The target was a regulatory protein of the ArsR family from Desulfurobacteriaceae, or possibly one domain of it. Its binding site combined helices and loops and was rich in basic side chains. The binder was an 81-residue minibinder with three helices.

Target sequence: MDETCQKFYEKYNEYARLFEILSNPIRIGIIVMLAKGPKRPKEIREKLGVPQSLLSQHASILREMGIIEKVDRFNVKSPCRLKNPRVLEILKAAGIEF

Starting binder sequence: SISKAEVQRNLNQVIDQVDLIQDEDIRAEAQRDLRDVQRKLDAASTQVEFEAVIRLLQRVVKKFEPALAIAADAQEAAQNQ

The predicted pose of the binder on its target:
């Protein structure tokens, strides 16, 4: 596979990873909550009914993909917000209303 | 642009949070990692170096986030009692 073909498949792998990240109801729930504005981690876990460790795990995955971010990345209590709102268009196309 | 003083303030904020980690072994590991960050900041003098220290500090926060979050919740609960 030449260098041009490899770059082409690498791009599709990135999109495939996005859909893998979105294939979890907790991560969808986080994104849906943040569509309405920044939320503190406590607000998110209380609404979703999940323990802190599980919220932290899923939020870390979303942050690594660049979907969400902390408002203050050095304050653990900081609100999270959507960094790239394109994910909302995908969820809307799937039938989620915000 | 990032000043050395601004990086130091962010580092101090993380140090304060790490000091509240309940698990003794995890707290000690995080404190060791932060001492390494402090050493790199003390030696830093350029914007590239300040940015590198900021990225290193971010990695420490990410690594210890579960413990930091637990400590923050426990501290808030104690203050509300």
């Amino acid at each position: 596979m030449d260098e041009t073909c490899q770059k082409f498949y690498e791009k599709y792998n990135e999109y495939a990873r996005l859909f893998e990240i979105l294939s979890n109801p907790i991560r969808i729930g986080i994104i849906v909550m943040l569509a309405k504005g920044p939320k503190r981690p406590k607000e998110i876990r209380e609404k979703l009914g999940v323990p802190q460790s599980l919220l932290s795990q899923h939020a870390s995955i979303l942050r690594e993909m660049g979907i969400i971010e902390k408002v203050d990345r050095f304050n653990v209590k900081s609100p999270c917000r959507l960094k790239n709102p394109r994910v909302l268009e995908i969820l809307k196309a799937a039938g989620i209303e915000f | 642009s990032i000043s050395k003083a601004e990086v130091q303030r962010n580092l101090n904020q993380v140090i304060d949070q790490v000091d509240l980690i309940q698990d003794e072994d995890i707290r000690a590991e995080a404190q060791r990692d932060l001492r390494d960050v402090q050493r790199k900041l003390d030696a830093a003098s350029t914007q590239v170096e300040f940015e590198a220290v900021i990225r290193l500090l971010q990695r420490v926060v990410k690594k210890f986030e579960p413990a930091l979050a637990i400590a923050a919740d426990a501290q808030e609960a104690a203050q509300n009692q």

The target's helices contributed Lys42, Arg45, Gln52, Ser53, Ser56 and Arg63 to the site, and its loops contributed Arg40 and the stretch from Asp72 to Lys77. All structures and binding outcomes described here were computed by a predictive model rather than measured. Each trial made one change to the parent sequence, meaning the best design up to that point, and was judged against it.

## Trial 1: Glu65 to Met

Binder Glu65, which formed a salt bridge from helix 3 to target Arg63, was changed to Met. As a result, predicted affinity fell sharply, and the variant could not be placed on the target with confidence. The likely cause was the loss of the negative charge that paired with the arginine.

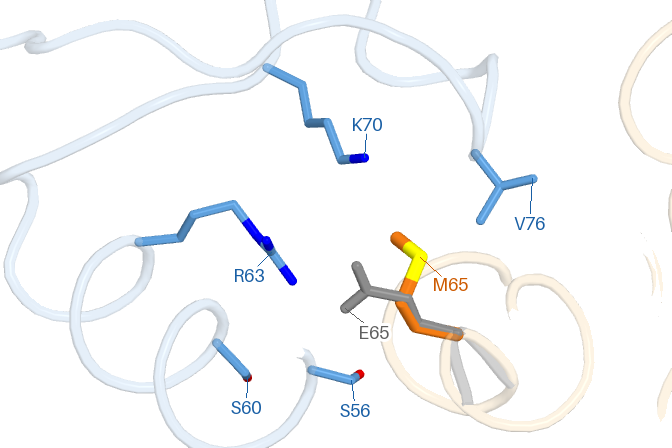
Glu65 to Met, overlaid on the parent pose, with the old side chain in gray, the new in orange, and target residues including Ser56, Ser60 and Arg63 in blue. Dashes in these pictures mark polar contacts in a single prediction; the description keeps to bonds found in a majority of the models.

## Trial 2: Lys62 to His

Binder Lys62, also in helix 3, paired with target Glu64. The predicted outcome of changing it to His was no real difference in binding, so the parent sequence was retained. Histidine only grazed target Ser60 and Glu64, suggesting that this salt bridge had offered little net benefit.

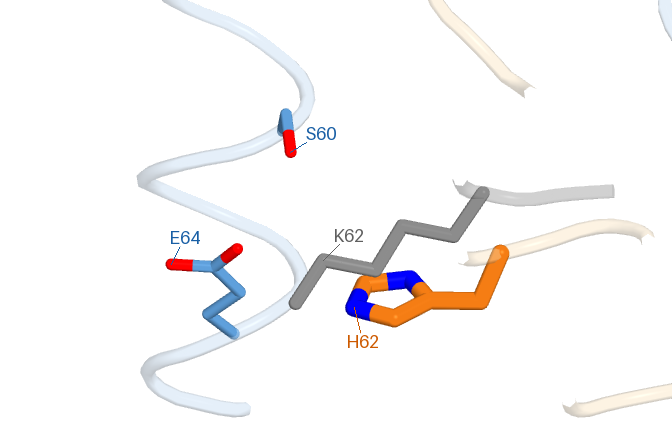
Lys62 to His, beside target Ser60 and Glu64.

## Trial 3: Ala69 to Gly

Binder Ala69, which rested against target Gln52 from helix 3, was changed to Gly. The model estimated that this diminished binding, and it gave no reliable arrangement of the complex. Removing the methyl group may have cost both a small contact and some helix stability.

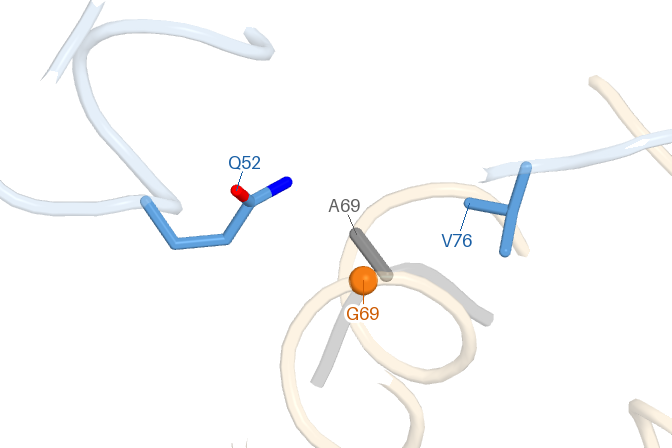
Ala69 to Gly, near target Gln52 and Val76.

## Trial 4: Gln17 to Tyr

In helix 1, binder Gln17 hydrogen-bonded to the backbone of target Phe74 and Val76. In the modelled complex, the Tyr variant bound less favorably than the parent sequence. Its placement was uncertain, but tyrosine probably could not reproduce the bonding geometry of an amide, which offers both a donor and an acceptor.

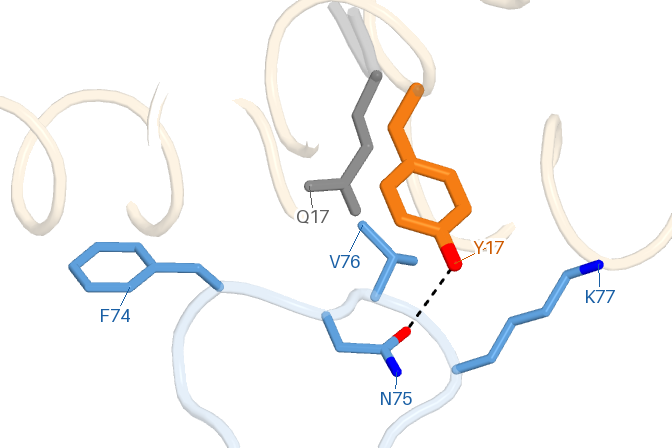
Gln17 to Tyr, with target Phe74, Asn75, Val76 and Lys77.

## Trial 5: Asn10 to Tyr

Binder Asn10 in helix 1 lay against target Phe74. The complex with Tyr in its place was predicted to be far looser than that of the parent sequence. No dependable binding mode emerged, perhaps because a bulky ring crowded the space that received the target's phenylalanine.

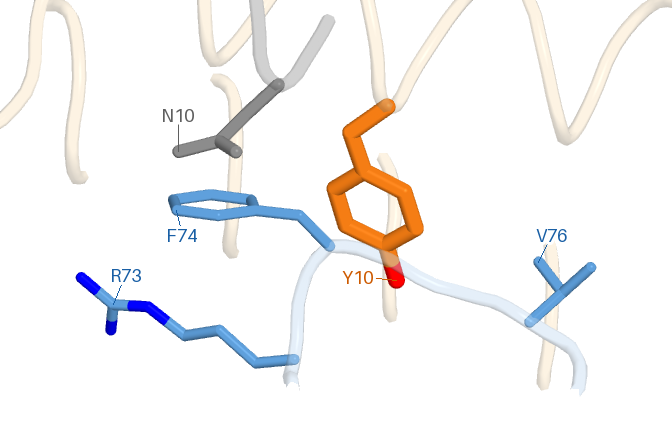
Asn10 to Tyr, with target Arg73, Phe74 and Val76.

## Trial 6: Pro66 to Asp

Binder Pro66 in helix 3, which only brushed target Ser56, was changed to Asp. Predicted affinity rose greatly as a result, and this variant became the parent sequence. Asp66 hydrogen-bonded to target Gln52 and Ser56 and sat against Gln52 and Ser53. Its carboxylate appeared well suited to these polar side chains, which can donate hydrogen bonds. Removing a proline may also have eased the helix, although this trial could not separate the two effects.

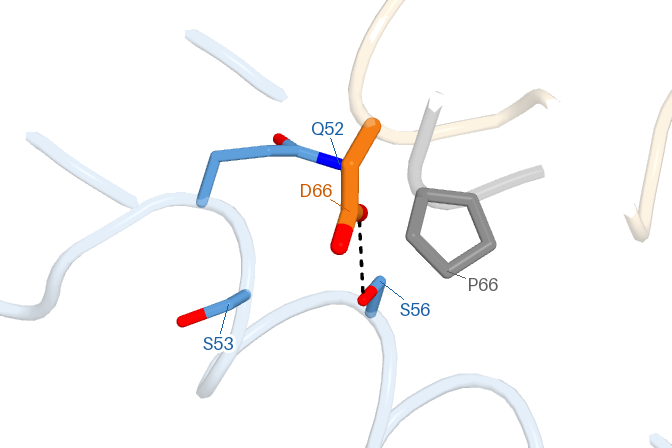
Pro66 to Asp, with target Gln52, Ser53 and Ser56.

## Trial 7: Asp66 to Ile

The binder's new Asp66, bonded to target Gln52 and Ser56, was changed to Ile. The model estimated that binding was greatly diminished, and it could not position the binder reliably. Isoleucine's side chain cannot form hydrogen bonds, so the earlier gain probably depended on more than the absence of proline.

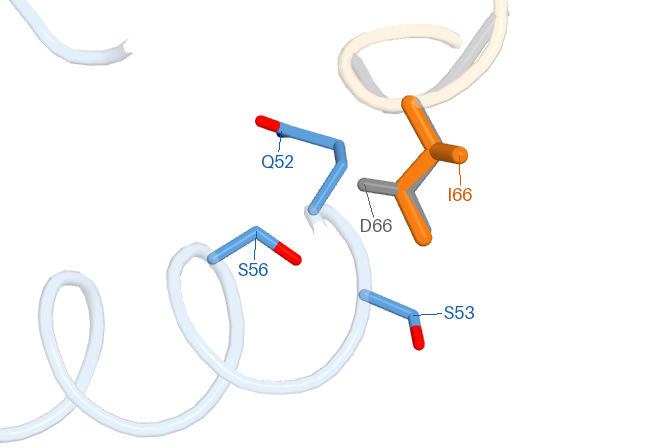
Asp66 to Ile, overlaid on the parent pose beside target Gln52, Ser53 and Ser56.

## Trial 8: Gln13 to Tyr

Binder Gln13 in helix 1 hydrogen-bonded to target Asp72 and to the backbone of Phe74, a residue it also leaned against. In the modelled complex, the Tyr variant bound far less favorably than the parent sequence. Tyrosine contacted target Phe74 and Asn75 and hydrogen-bonded to the latter, but the original bonds disappeared. Binder Gln58 also lost its bond to target Arg73, and binder Asp66 its close fit against target Gln52. The new contacts, including a bond from binder Glu65 to target Ser56, apparently could not compensate.

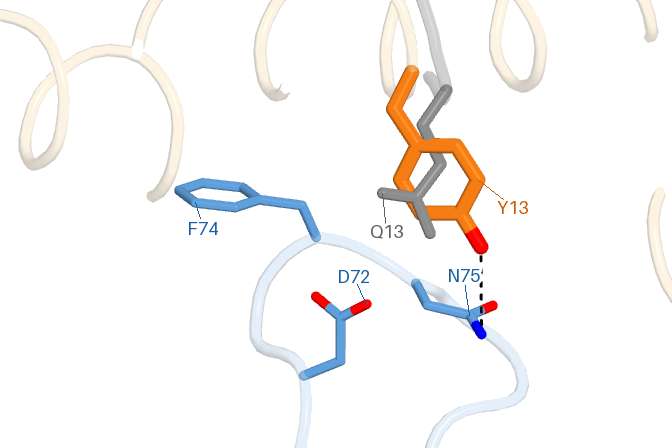
Gln13 to Tyr, with target Asp72, Phe74 and Asn75.

## Trial 9: Leu68 to Met

Binder Leu68 in helix 3 made a hydrophobic contact with target Val76. The complex bearing Met here was expected to be far looser, and its geometry was uncertain. Both side chains are nonpolar, so leucine's branched, less flexible shape may have been what suited the valine.

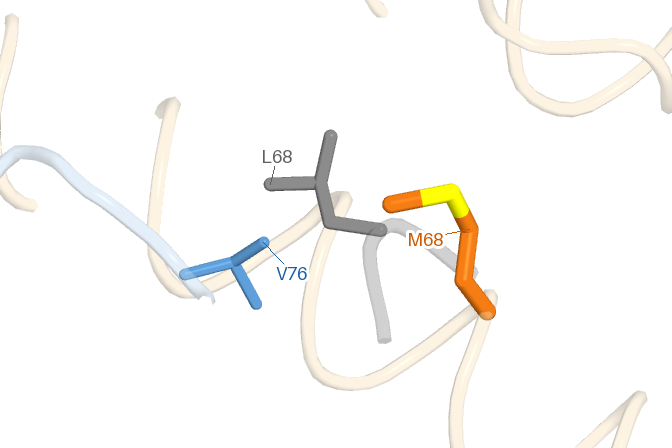
Leu68 to Met, overlaid on the parent pose beside target Val76.

## Trial 10: Glu65 to Ile

Binder Glu65, still paired with target Arg63, was changed to Ile. The computed outcome was a large loss of binding, with no trustworthy placement of the binder. Two differently shaped hydrophobic residues had now fared poorly here, strengthening the inference that the charge mattered.

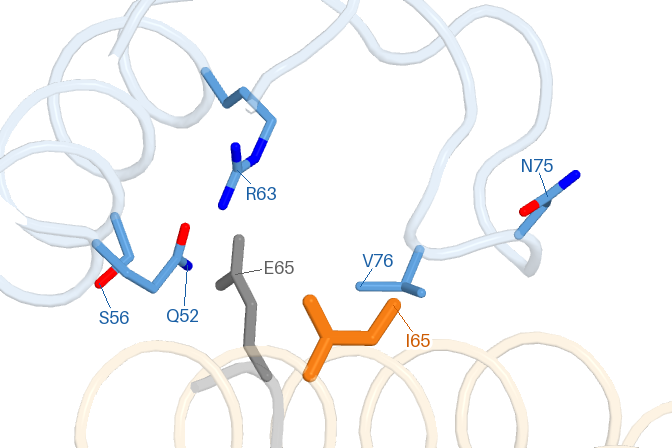
Glu65 to Ile, overlaid on the parent pose near target Ser56, Arg63 and Val76.

## Trial 11: Gln17 to Met

Binder Gln17, which held the backbone of target Phe74 and Val76, was changed to Met. The model estimated that this weakened binding severely, and it left the binder's orientation in doubt. Methionine is close to glutamine in size, so this result, together with that for tyrosine, pointed to a need for the amide.

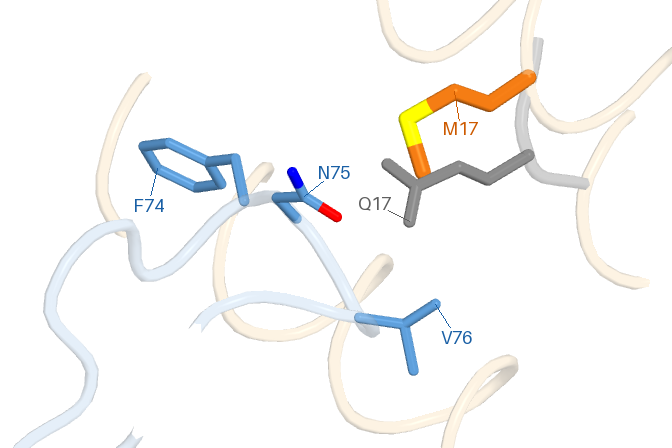
Gln17 to Met, overlaid on the parent pose beside target Phe74, Asn75 and Val76.

## Trial 12: Lys62 to Gln

Binder Lys62, the salt-bridge partner of target Glu64, was changed to Gln. The variant was modelled as binding more favorably and became the parent sequence, carrying both Gln62 and Asp66. Gln62 made no persistent contact with the target, while binder Gln58 drew away from target Phe74 and binder Asp66 from target Ser53. The contacts did not explain the gain. Shedding a positive charge near a basic site may have helped, but histidine, also largely neutral, had brought no gain in the earlier parent sequence.

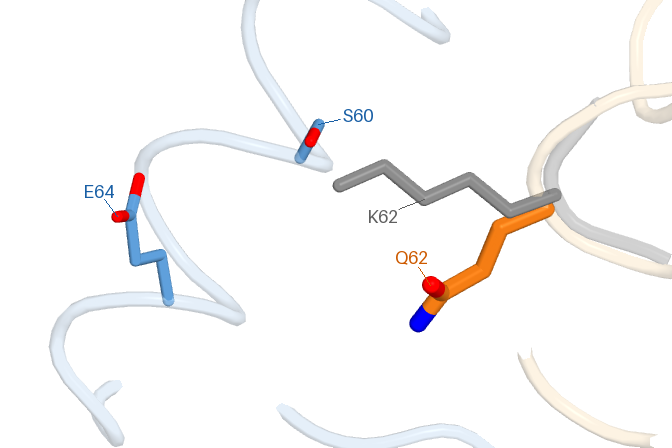
Lys62 to Gln, beside target Ser60 and Glu64.

## Trial 13: Asp73 to Leu

Binder Asp73 in helix 3 formed a salt bridge with target Arg45. With Leu in its place, the complex was predicted to be far looser than that of the parent sequence. Leucine lay against target Gln52 instead, while binder Asp66 lost its contacts with that residue and binder Glu76 its salt bridge to target Arg40. These losses probably outweighed new contacts from binder Gln13 and Gln75 to target Asn75 and Lys77, respectively.

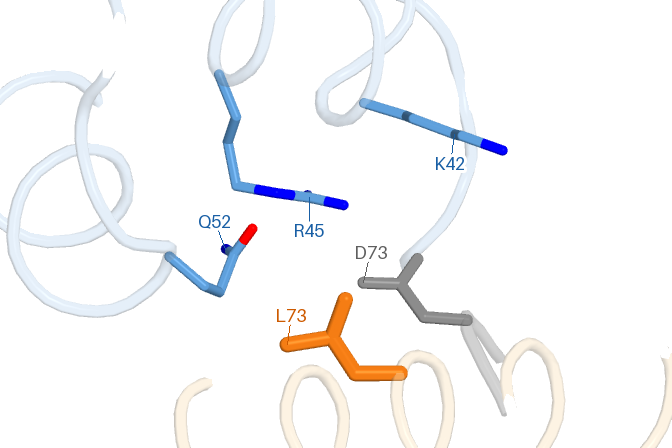
Asp73 to Leu, with target Lys42, Arg45 and Gln52.

## Trial 14: Ala69 to Leu

Binder Ala69, in contact with target Gln52, was changed to Leu. The predicted outcome was a large loss of binding. Leucine reached target Pro41 and Val76 as well as Gln52, but binder Asp66 shifted its packing from target Gln52 to Ser53, and binder Glu76 exchanged target Lys42 for Lys77. The extra bulk seemed to disturb neighboring interactions that were worth more than its own contacts.

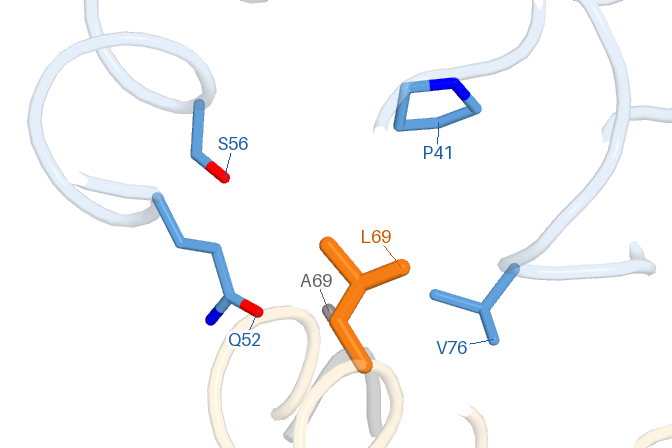
Ala69 to Leu, with target Pro41, Gln52, Ser56 and Val76.

## Trial 15: Ile26 to Thr

Binder Ile26 in helix 2, which had no lasting contact with the target, was changed to Thr. The model estimated that binding was essentially unchanged, and the change was not carried forward. Threonine likewise stayed clear of the target, which probably explained the tolerance, although binder Glu76 lost its salt bridge to target Arg40.

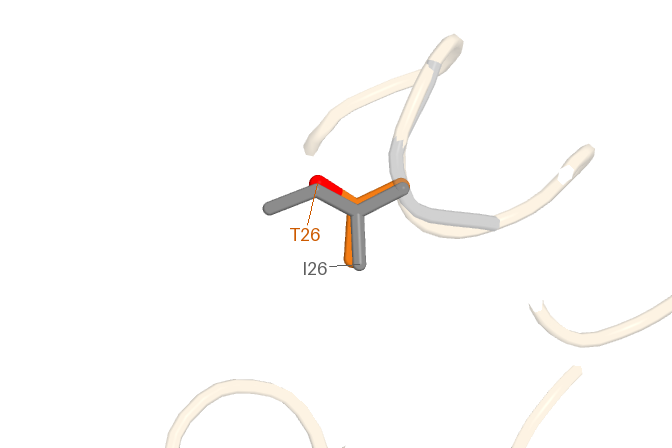
Ile26 to Thr, with no target residue near enough to be drawn.

## Trial 16: Ala72 to Gly

Binder Ala72 in helix 3 sat against target Lys77. In the modelled complex, the Gly variant bound less favorably than the parent sequence. Glycine scarcely reached the lysine, although binder Gln75 gained a hydrogen bond to it. As at position 69, reduced packing and a more flexible helix were plausible causes.

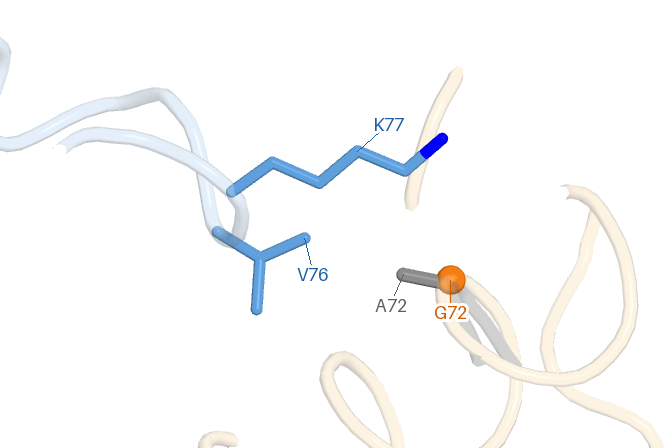
Ala72 to Gly, beside target Val76 and Lys77.

## Trial 17: Asp66 to Asn

Binder Asp66, hydrogen-bonded to target Gln52 and Ser56, was changed to Asn. The resulting complex was predicted to be far looser than that of the parent sequence. Asparagine contacted target Ser53 but kept neither bond, and binder Glu76 again parted from target Arg40. Since Asn and Asp are nearly alike in shape, the charged carboxylate was probably the decisive feature.

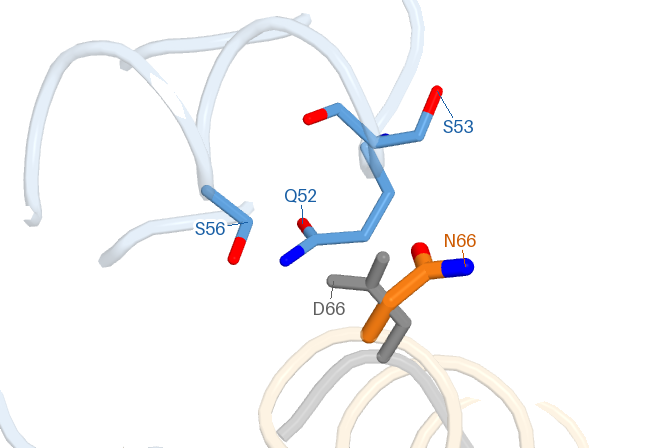
Asp66 to Asn, with target Gln52, Ser53 and Ser56.

## What the predictions favored

The best design in the series was that of trial 12, which combined Pro66 to Asp with Lys62 to Gln. It was predicted to bind far better than the starting sequence, and its interface was modelled with confidence.

Final binder sequence: SISKAEVQRNLNQVIDQVDLIQDEDIRAEAQRDLRDVQRKLDAASTQVEFEAVIRLLQRVVQKFEDALAIAADAQEAAQNQ

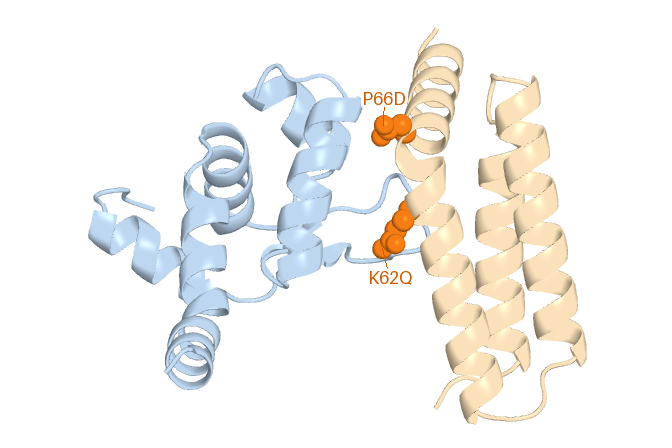
The final complex, with the target in pale blue, the binder in pale orange, and the changed side chains Gln62 and Asp66 as orange spheres.

Along binder helix 3, the predictions favored acidic side chains: Glu65 for target Arg63, Asp73 for target Arg45, and Asp66 for target Gln52 and Ser56. Between them, they favored closely fitting nonpolar residues, with Leu68 against target Val76 and alanines at 69 and 72 against target Gln52 and Lys77. Binder position 62 did best with neutral Gln and needed no salt bridge. Binder Glu76 paired with target Arg40 and Lys42, but was never itself varied.

On helix 1, the predictions favored the amides of Gln13 and Gln17 for bonding to the target loop, and Asn over Tyr at position 10. Binder Val14, Ile54 and Leu57 also surrounded target Phe74, and binder Gln58 bonded to target Arg73, although these positions went untested. The changes to avoid, on this computed evidence, were neutral replacements at 65, 66 or 73, loss of the amide at 13 or 17, added bulk at 10 or 69, Met at 68, and Gly at 69 or 72.